Tuning a minibinder against a PglD N-terminal domain-containing protein

The target, from Cloacibacillus sp. An23: MTLLGCRRTRVQKLLIYGASGLGREILDMIEEINSITPQYKIEGWIDDGVPSGAVINNVTVLGNINYIATVDSCAVVLAIADPNIKEQLYNKIKAENTQIVFPIIVHPSSSVSPLSELDEGVIITRFCWVTANTRIGKCVLLNTRCDVGHDSRIGNFSSLMPSVNISGNVTTGKKVYIGVQSALLQGLSIGDNAIIGMGSKVMTNVPPNCTVLGNPAKIIQRREKC

The starting 80-residue minibinder: MDFLEKIKKLKDPDDETARKLLNEGQDEVAETDSEEAWAMFDELMDLFAEWYLNQGDKEKKKEIVEEMEKVAEKYIEENK

The predicted pose of the binder on its target:
């Protein structure tokens, strides 16, 4: 095999949705990926709160959500940590422009087992370790230094903040937010829409729509959801 | 609460048995949903965390299980 024969000769057009801190971290990651192997042409930012024409880190804001309806085939990365907003944007974009794809983006410093299944829109940033027989759902964010133990499943649109450790055989529902430096014991179930506060050591299941905090993590808020 | 009776019979559980029992207890306490039930359960969680930290120290783990039994007995007695 020649490396030149496997080199991509064209790059994928990419819009970054969200020009906030997370978006700028993702831009930095994508530029690093491109410096190793060119894969993406960054077309611009999409942001619902920053005016079109603004230039942030040498990238121009092209518009808000409505701009995406007008583009031809393009990739979009959702640089949005809030799971509910992420799901809403994904669904709206899918409904309004079927030519948009949500690529899987993995930083080269991360280790992803070939026995892992990654769904569209997954973002795995620096120094993550995703191990054997894991399943990572749509548009899940693994921020820097996250570990996902064997046989674990992370539900769609969930966001793991930096330095989260998921032990083996953990299943989370959809739209789970896991705060920085939290750890989950093996064999746990984490319900839909759960919030795990920063630095939590989770030793029992977390019911849906609950917020937990502490070491050991305890339920500090229950949210009703129909 | 059924889980409190199970705690009183708990002797030398493995990690999975202890965790499953506390998960059952969390569900039962959520059904009761009183300040007293949650306070009791939070105390059991602290003991479980301490129990977990003492891997390899069977005597200390036994002492902690006995404390969990006392927490369960106290709650049952106070809520007759």
């Amino acid at each position: 095999m020649t490396l030149l024969g496997c080199r991509r000769t064209r790059v994928q057009k990419l819009l970054i949705y969200g020009a906030s801190g997370l978006g700028r971290e993702i831009l930095d990651m994508i530029e690093e990926i491109n410096s190793i192997t060119p894969q993406y042409k960054i077309e611009g930012w999409i942001d619902d709160g920053v005016p079109s024409g603004a230039v942030i880190n040498n990238v121009t804001v092209l518009g808000n959500i409505n701009y995406i309806a007008t583009v031809d085939s393009c990739a979009v990365v959702l640089a949005i940590a809030d799971p509910n907003i992420k799901e809403q944007l994904y669904n709206k974009i899918k409904a309004e422009n079927t030519q948009i794809v949500f690529p899987i983006i993995v930083h080269p410093s991360s280790s992803v087992s070939p026995l892992s299944e990654l769904d569209e829109g997954v973002i795995i940033t620096r120094f993550c370790w995703v191990t054997a027989n894991t399943r990572i759902g749509k548009c899940v964010l693994l921020n820097t230094r996250c570990d996902v133990g064997h046989d674990s499943r992370i539900g769609n649109f969930s966001s793991l903040m930096p330095s989260v450790n998921i032990s083996g055989n953990v299943t989370t529902g959809k739209k789970v937010y896991i705060g920085v430096q939290s750890a989950l014991l093996q064999g746990l179930s984490i319900g839909d829409n759960a919030i795990i506060g920063m630095g939590s050591k989770v030793m029992t299941n977390v019911p849906p729509n609950c917020t937990v905090l502490g070491n050991p993590a305890k339920i500090i808020q229950r949210r009703e959801k129909c | 609460m059924d889980f409190l009776e199970k705690i009183k019979k708990l002797k030398d559980p493995d990690d999975e048995t202890a965790r499953k029992l506390l998960n059952e207890g969390q569900d039962e306490v959520a059904e009761t949903d009183s300040e007293e039930a949650w306070a009791m359960f939070d105390e059991l969680m602290d003991l479980f965390a301490e129990w977990y930290l003492n891997q390899g120290d069977k005597e200390k783990k036994k002492e902690i299980v006995e404390e969990m039994e006392k927490v369960a007995e106290k709650y049952i007695e106070e809520n007759k």

The site is a stretch of target loops (Leu185 to Leu188, Met203 to Asn205, Pro207, Pro216, Ala217) beside the strand residues Lys218, Ile219 and Arg222. Residues numbered above 80 always belong to the target, the rest to the binder, which presents its helices 2 and 3 and the loop between them. Every structure here is a model, and every binding effect is predicted from those models, not measured. Each candidate is built on the incumbent, the best design so far.

1. Where does D46P land relative to the starting design? Prediction: below it. Asp46, in helix 3, forms a salt bridge with Lys218. Proline removes the charge and tends to disrupt helices, and either could explain why the candidate has no reliable docked structure.

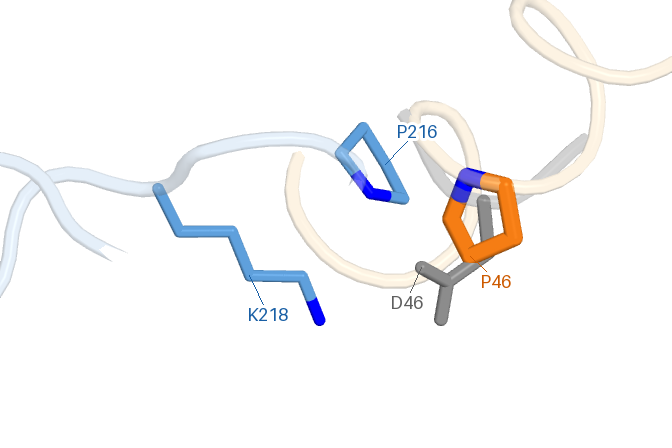
D46P near target Pro216 and Lys218, with the old side chain gray, the new one orange and target residues blue. Dashes in these pictures mark polar contacts in a single prediction; a bond that most other predictions lack is treated as absent in the text.

2. R19K with A30L, both in helix 2: good idea or bad idea? Prediction: good idea, affinity rises. Lys19 keeps arginine's hydrogen bond to the Gln186 backbone and its contact with Leu188, and adds Leu185. Leu30 reaches Pro207, where alanine made no lasting contact, while Trp38 loses its packing against Arg222. Extra nonpolar contact may explain the gain, though neither change can be credited alone. Both carry forward.

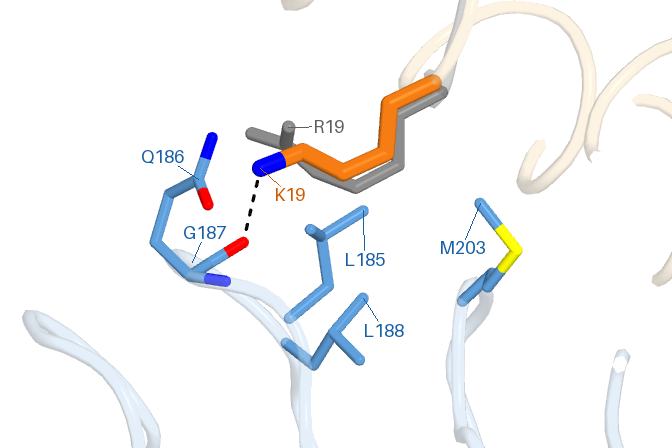
R19K beside target Leu185, Gln186, Leu188 and Met203.

3. Does binding go down after L30D and D46G? Prediction: yes, steeply. No dependable binding arrangement emerges. Aspartate puts a charge where leucine lay against Pro207, while glycine gives up the Lys218 salt bridge and probably loosens helix 3. Either could be responsible.

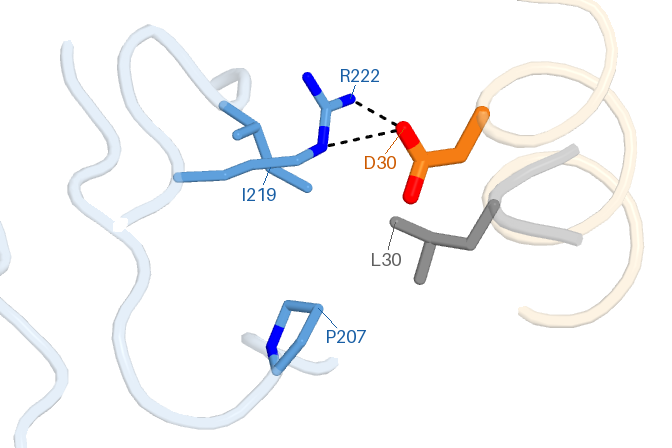
L30D near target Pro207, Ile219 and Arg222.

4. Can I order F48Y without worrying about losing binding? Prediction: yes, binding should improve. In helix 3, tyrosine keeps phenylalanine's packing against Met203 and adds a hydrogen bond to that residue's backbone, a plausible source of the gain. Elsewhere, Gln26 picks up Ile219 and Lys19 lets go of Leu185. Tyr48 joins the incumbent.

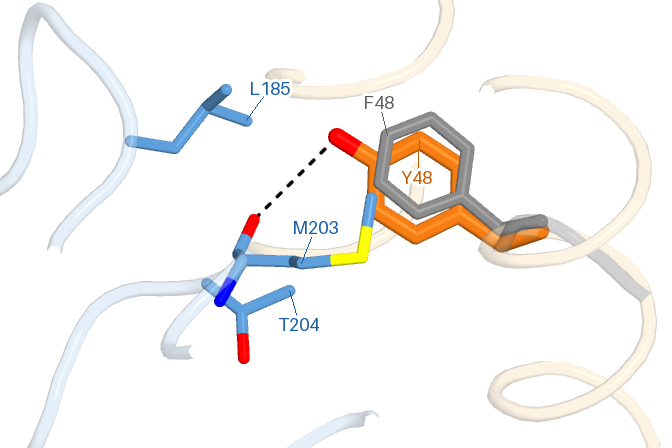
F48Y beside target Leu185, Met203 and Thr204.

5. How does N23K with D42Q compare with the incumbent? Prediction: far below it. Asn23, in helix 2, nestles against Thr204 and Asn205 and hydrogen-bonds to the Asn205 backbone, whereas Asp42, in helix 3, only grazes Lys218. The candidate cannot be placed with confidence. Losing the closely fitted asparagine is the likelier cause, but the pairing leaves that open.

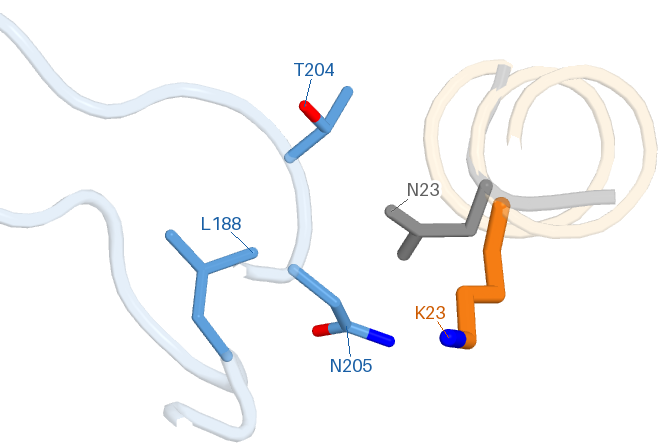
N23K, laid onto the earlier design's pose, near target Leu188, Thr204 and Asn205.

6. Is D33A with D42E a good idea for binding? Prediction: no, binding drops. Alanine removes the salt bridge from loop residue 33 to Arg222. The longer Glu42 settles against Lys218, and Leu30 and Trp38 gain contact with Ile219. The added packing apparently cannot replace the lost charge pair, although Glu42 may carry its own cost. Neither change stays.

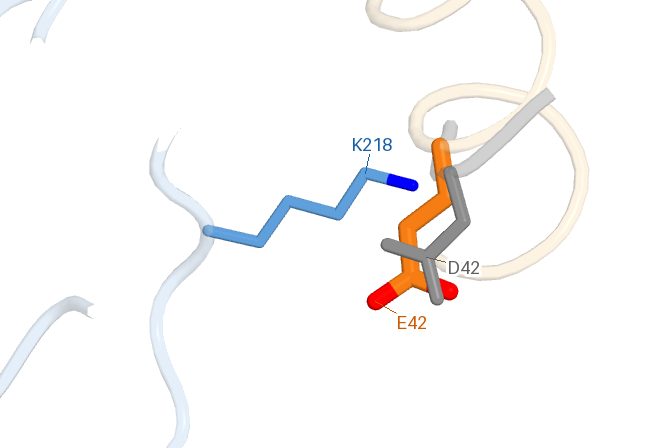
D42E beside target Lys218.

7. Do N23Q and Q26M weaken binding? Prediction: yes, by a lot. In helix 2, Gln23 still touches and hydrogen-bonds to Asn205, but loses asparagine's backbone bond and Thr204 contact. Met26 keeps Ile219 but cannot make glutamine's bonds to Thr204 and the Asn205 backbone. Trp38 gains Ile219, and Tyr48 loses its hydrogen bond. This target loop seems to need precisely placed polar groups.

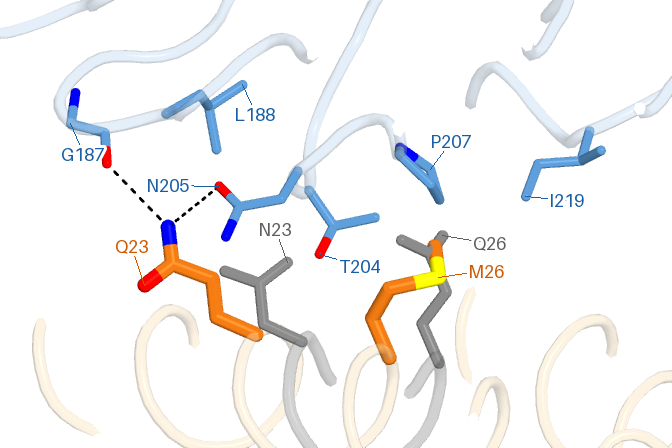
N23Q and Q26M near target Thr204, Asn205, Pro207 and Ile219.

8. Is it safe to order L22E with L30N? Prediction: no, binding likely falls sharply. Leu22, in helix 2, only brushes Thr204, while Leu30 rests on Pro207 and Arg222 in the incumbent. With both made polar, no trustworthy complex appears. The loss of nonpolar surface may hurt the interface, the binder's own fold, or both.

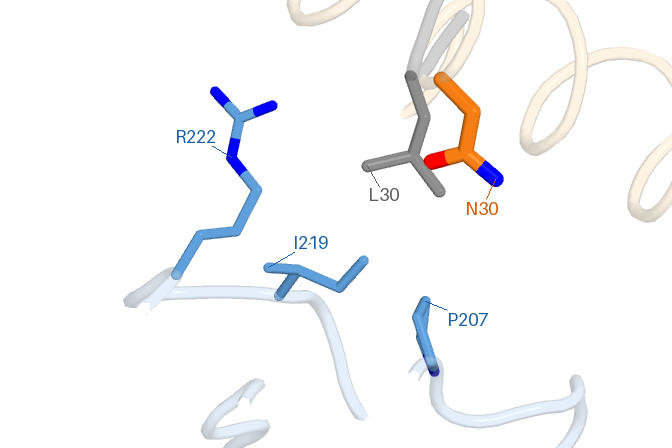
L30N, laid onto the earlier design's pose, near target Pro207, Ile219 and Arg222.

9. Where does E16D land against the incumbent? Prediction: about on par. Glu16, in helix 2, skims Gln186, and the shorter aspartate makes no consistent contact. That marginal touch seems to matter little. The incumbent keeps Glu16.

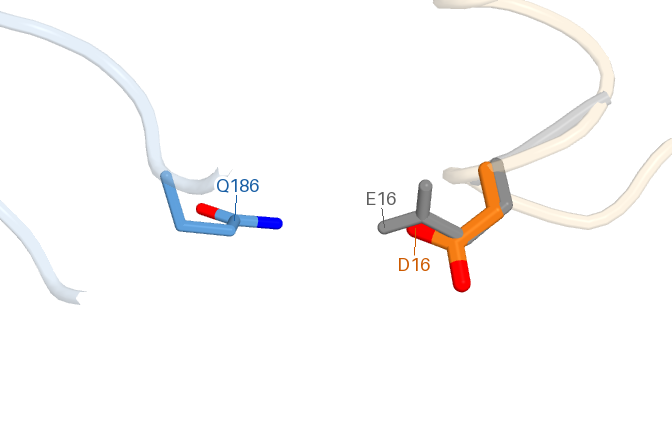
E16D near target Gln186.

10. W38Q: good idea or bad idea? Prediction: bad idea, binding drops. Trp38, in helix 3, lightly touches Ile219 and Arg222, and glutamine holds on to neither. Leu30 gains Ile219, while Tyr48 loses its bond to the Met203 backbone. Such faint direct contacts hardly explain the drop, so the large ring may help position the helices.

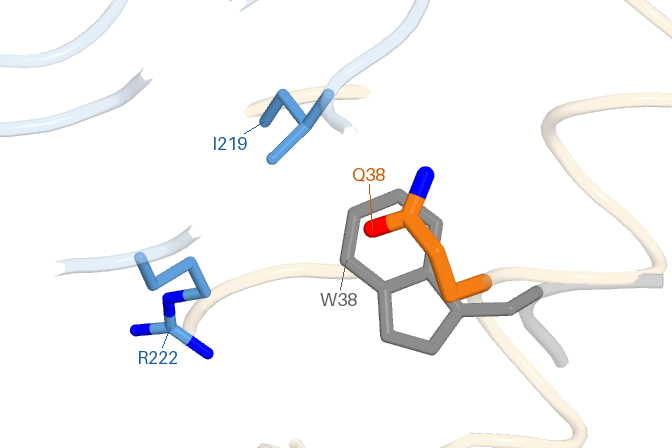
W38Q near target Ile219 and Arg222.

11. After D42S and A49I, does binding go down? Prediction: yes, severely. Yet both helix 3 positions gain contacts. Ser42 touches and hydrogen-bonds to Lys218, which aspartate only grazed, and Ile49 adds Met203 and Asn215 to alanine's contact with Pro216. The contacts alone don't explain this. Perhaps branched isoleucine crowds a spot sized for alanine.

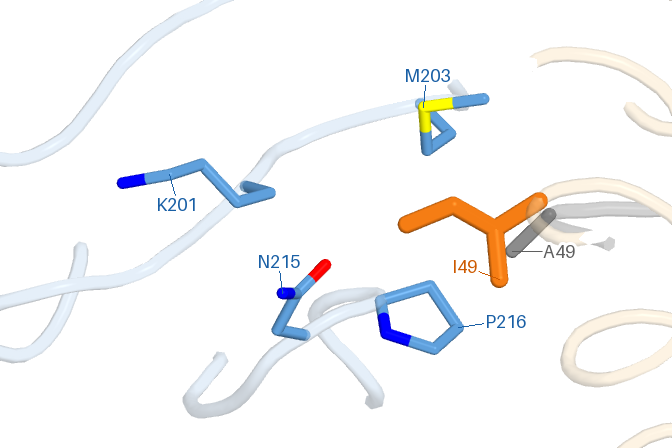
A49I among target Lys201, Met203, Asn215 and Pro216.

12. Can I order Q26E with L30V and keep my binding? Prediction: no, expect a large loss. No convincing bound structure is found. Glutamate has glutamine's shape but adds a charge and lacks the amide hydrogens to donate to the Thr204–Asn205 loop. Valine has less reach toward Pro207 and Arg222 than leucine and suits helices less well. Either change could do the damage.

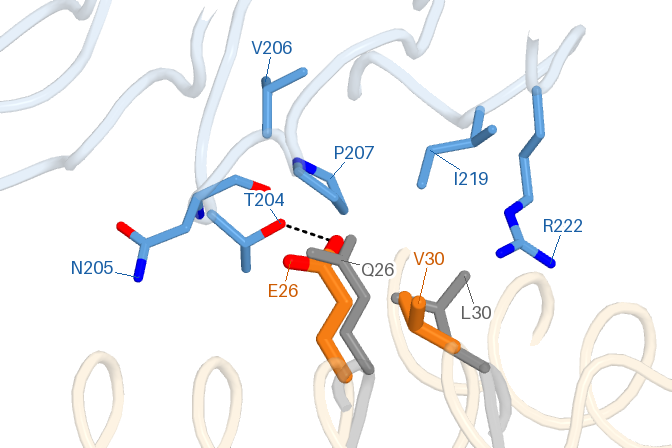
Q26E and L30V near target Thr204, Asn205, Pro207, Ile219 and Arg222.

13. Where does D42N fall relative to the incumbent? Prediction: roughly level. Asparagine sits more firmly against Lys218 than aspartate does, and Trp38 gains Ile219. The charge at position 42 appears dispensable, but Asp42 stays.

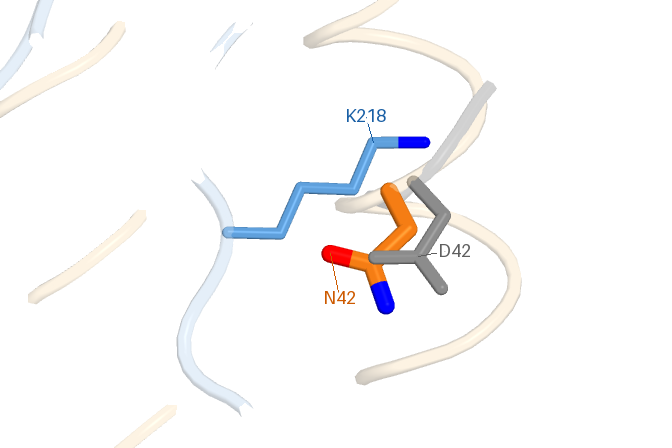
D42N beside target Lys218.

14. Are L22M and S34T a good idea for binding? Prediction: yes, affinity rises. Met22 brushes Thr204 just as leucine did, and loop position 34 has no regular target contact as serine or threonine. Elsewhere, the Asp42 backbone gains a hydrogen bond to Lys218, and Tyr48 loses its bond to Met203. The benefit may come from a subtle repositioning, with no way to credit either change alone. Both are kept.

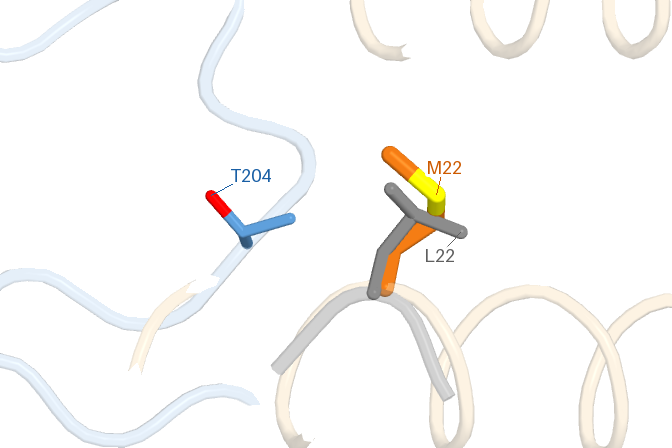
L22M near target Thr204.

15. Does M22P lower binding? Prediction: yes, drastically. Proline still skims Thr204, and now Met203 too, but Lys19 loses Gln186 and Leu188, and the Asp42 backbone bond to Lys218 disappears. Proline probably distorts helix 2 and displaces the residues doing the binding.

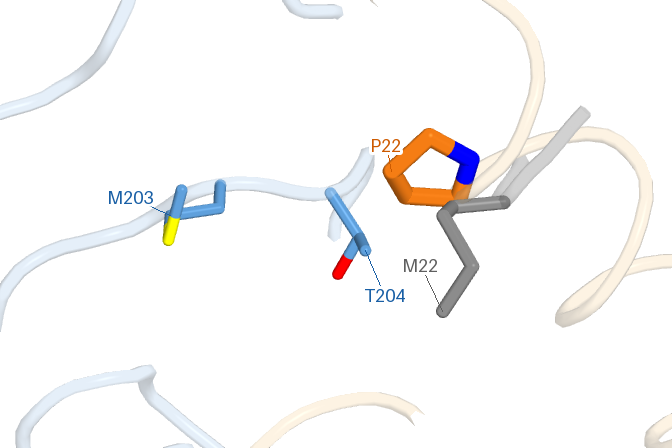
M22P near target Met203 and Thr204.

The best design is candidate 14, carrying R19K, L22M, A30L, S34T and F48Y. Its interface is modelled with confidence, and it is predicted to bind far better than the start.

Its sequence: MDFLEKIKKLKDPDDETAKKLMNEGQDEVLETDTEEAWAMFDELMDLYAEWYLNQGDKEKKKEIVEEMEKVAEKYIEENK

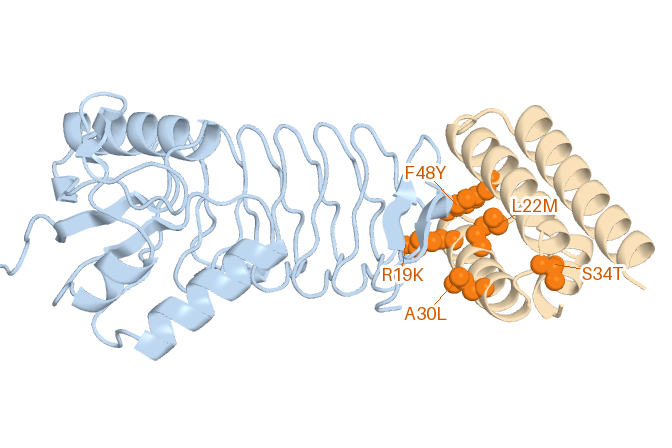
The whole final complex, with the target pale blue, the binder pale orange and side chains that differ from the start as orange spheres.

So what does this target want? The predictions favor amides at binder positions 23 and 26, with asparagine and glutamine respectively hydrogen-bonding to the Thr204–Asn205 loop. They favor acids at 33 and 46, paired with Arg222 and Lys218, and Lys19 reaching Gln186 and Leu188. Helix 3 supplies the nonpolar face: Met45 on Thr204 and Pro216, a small Ala49 on Pro216, Tyr48 on Met203, and Tyr52 on Leu185 and Met203.

Leu30, Trp38 and a helix-friendly nonpolar residue at 22 also look worth keeping, though none makes a firm contact in the final model, where Tyr48's hydrogen bond is absent too. Positions 16 and 42 tolerate the conservative swaps tried alone. Above all, the predictions argue against proline in the binding helices. On the weaker evidence of paired changes, they also discourage altering the two amides, removing the salt bridges, making 22 or 30 polar, and adding bulk at 49.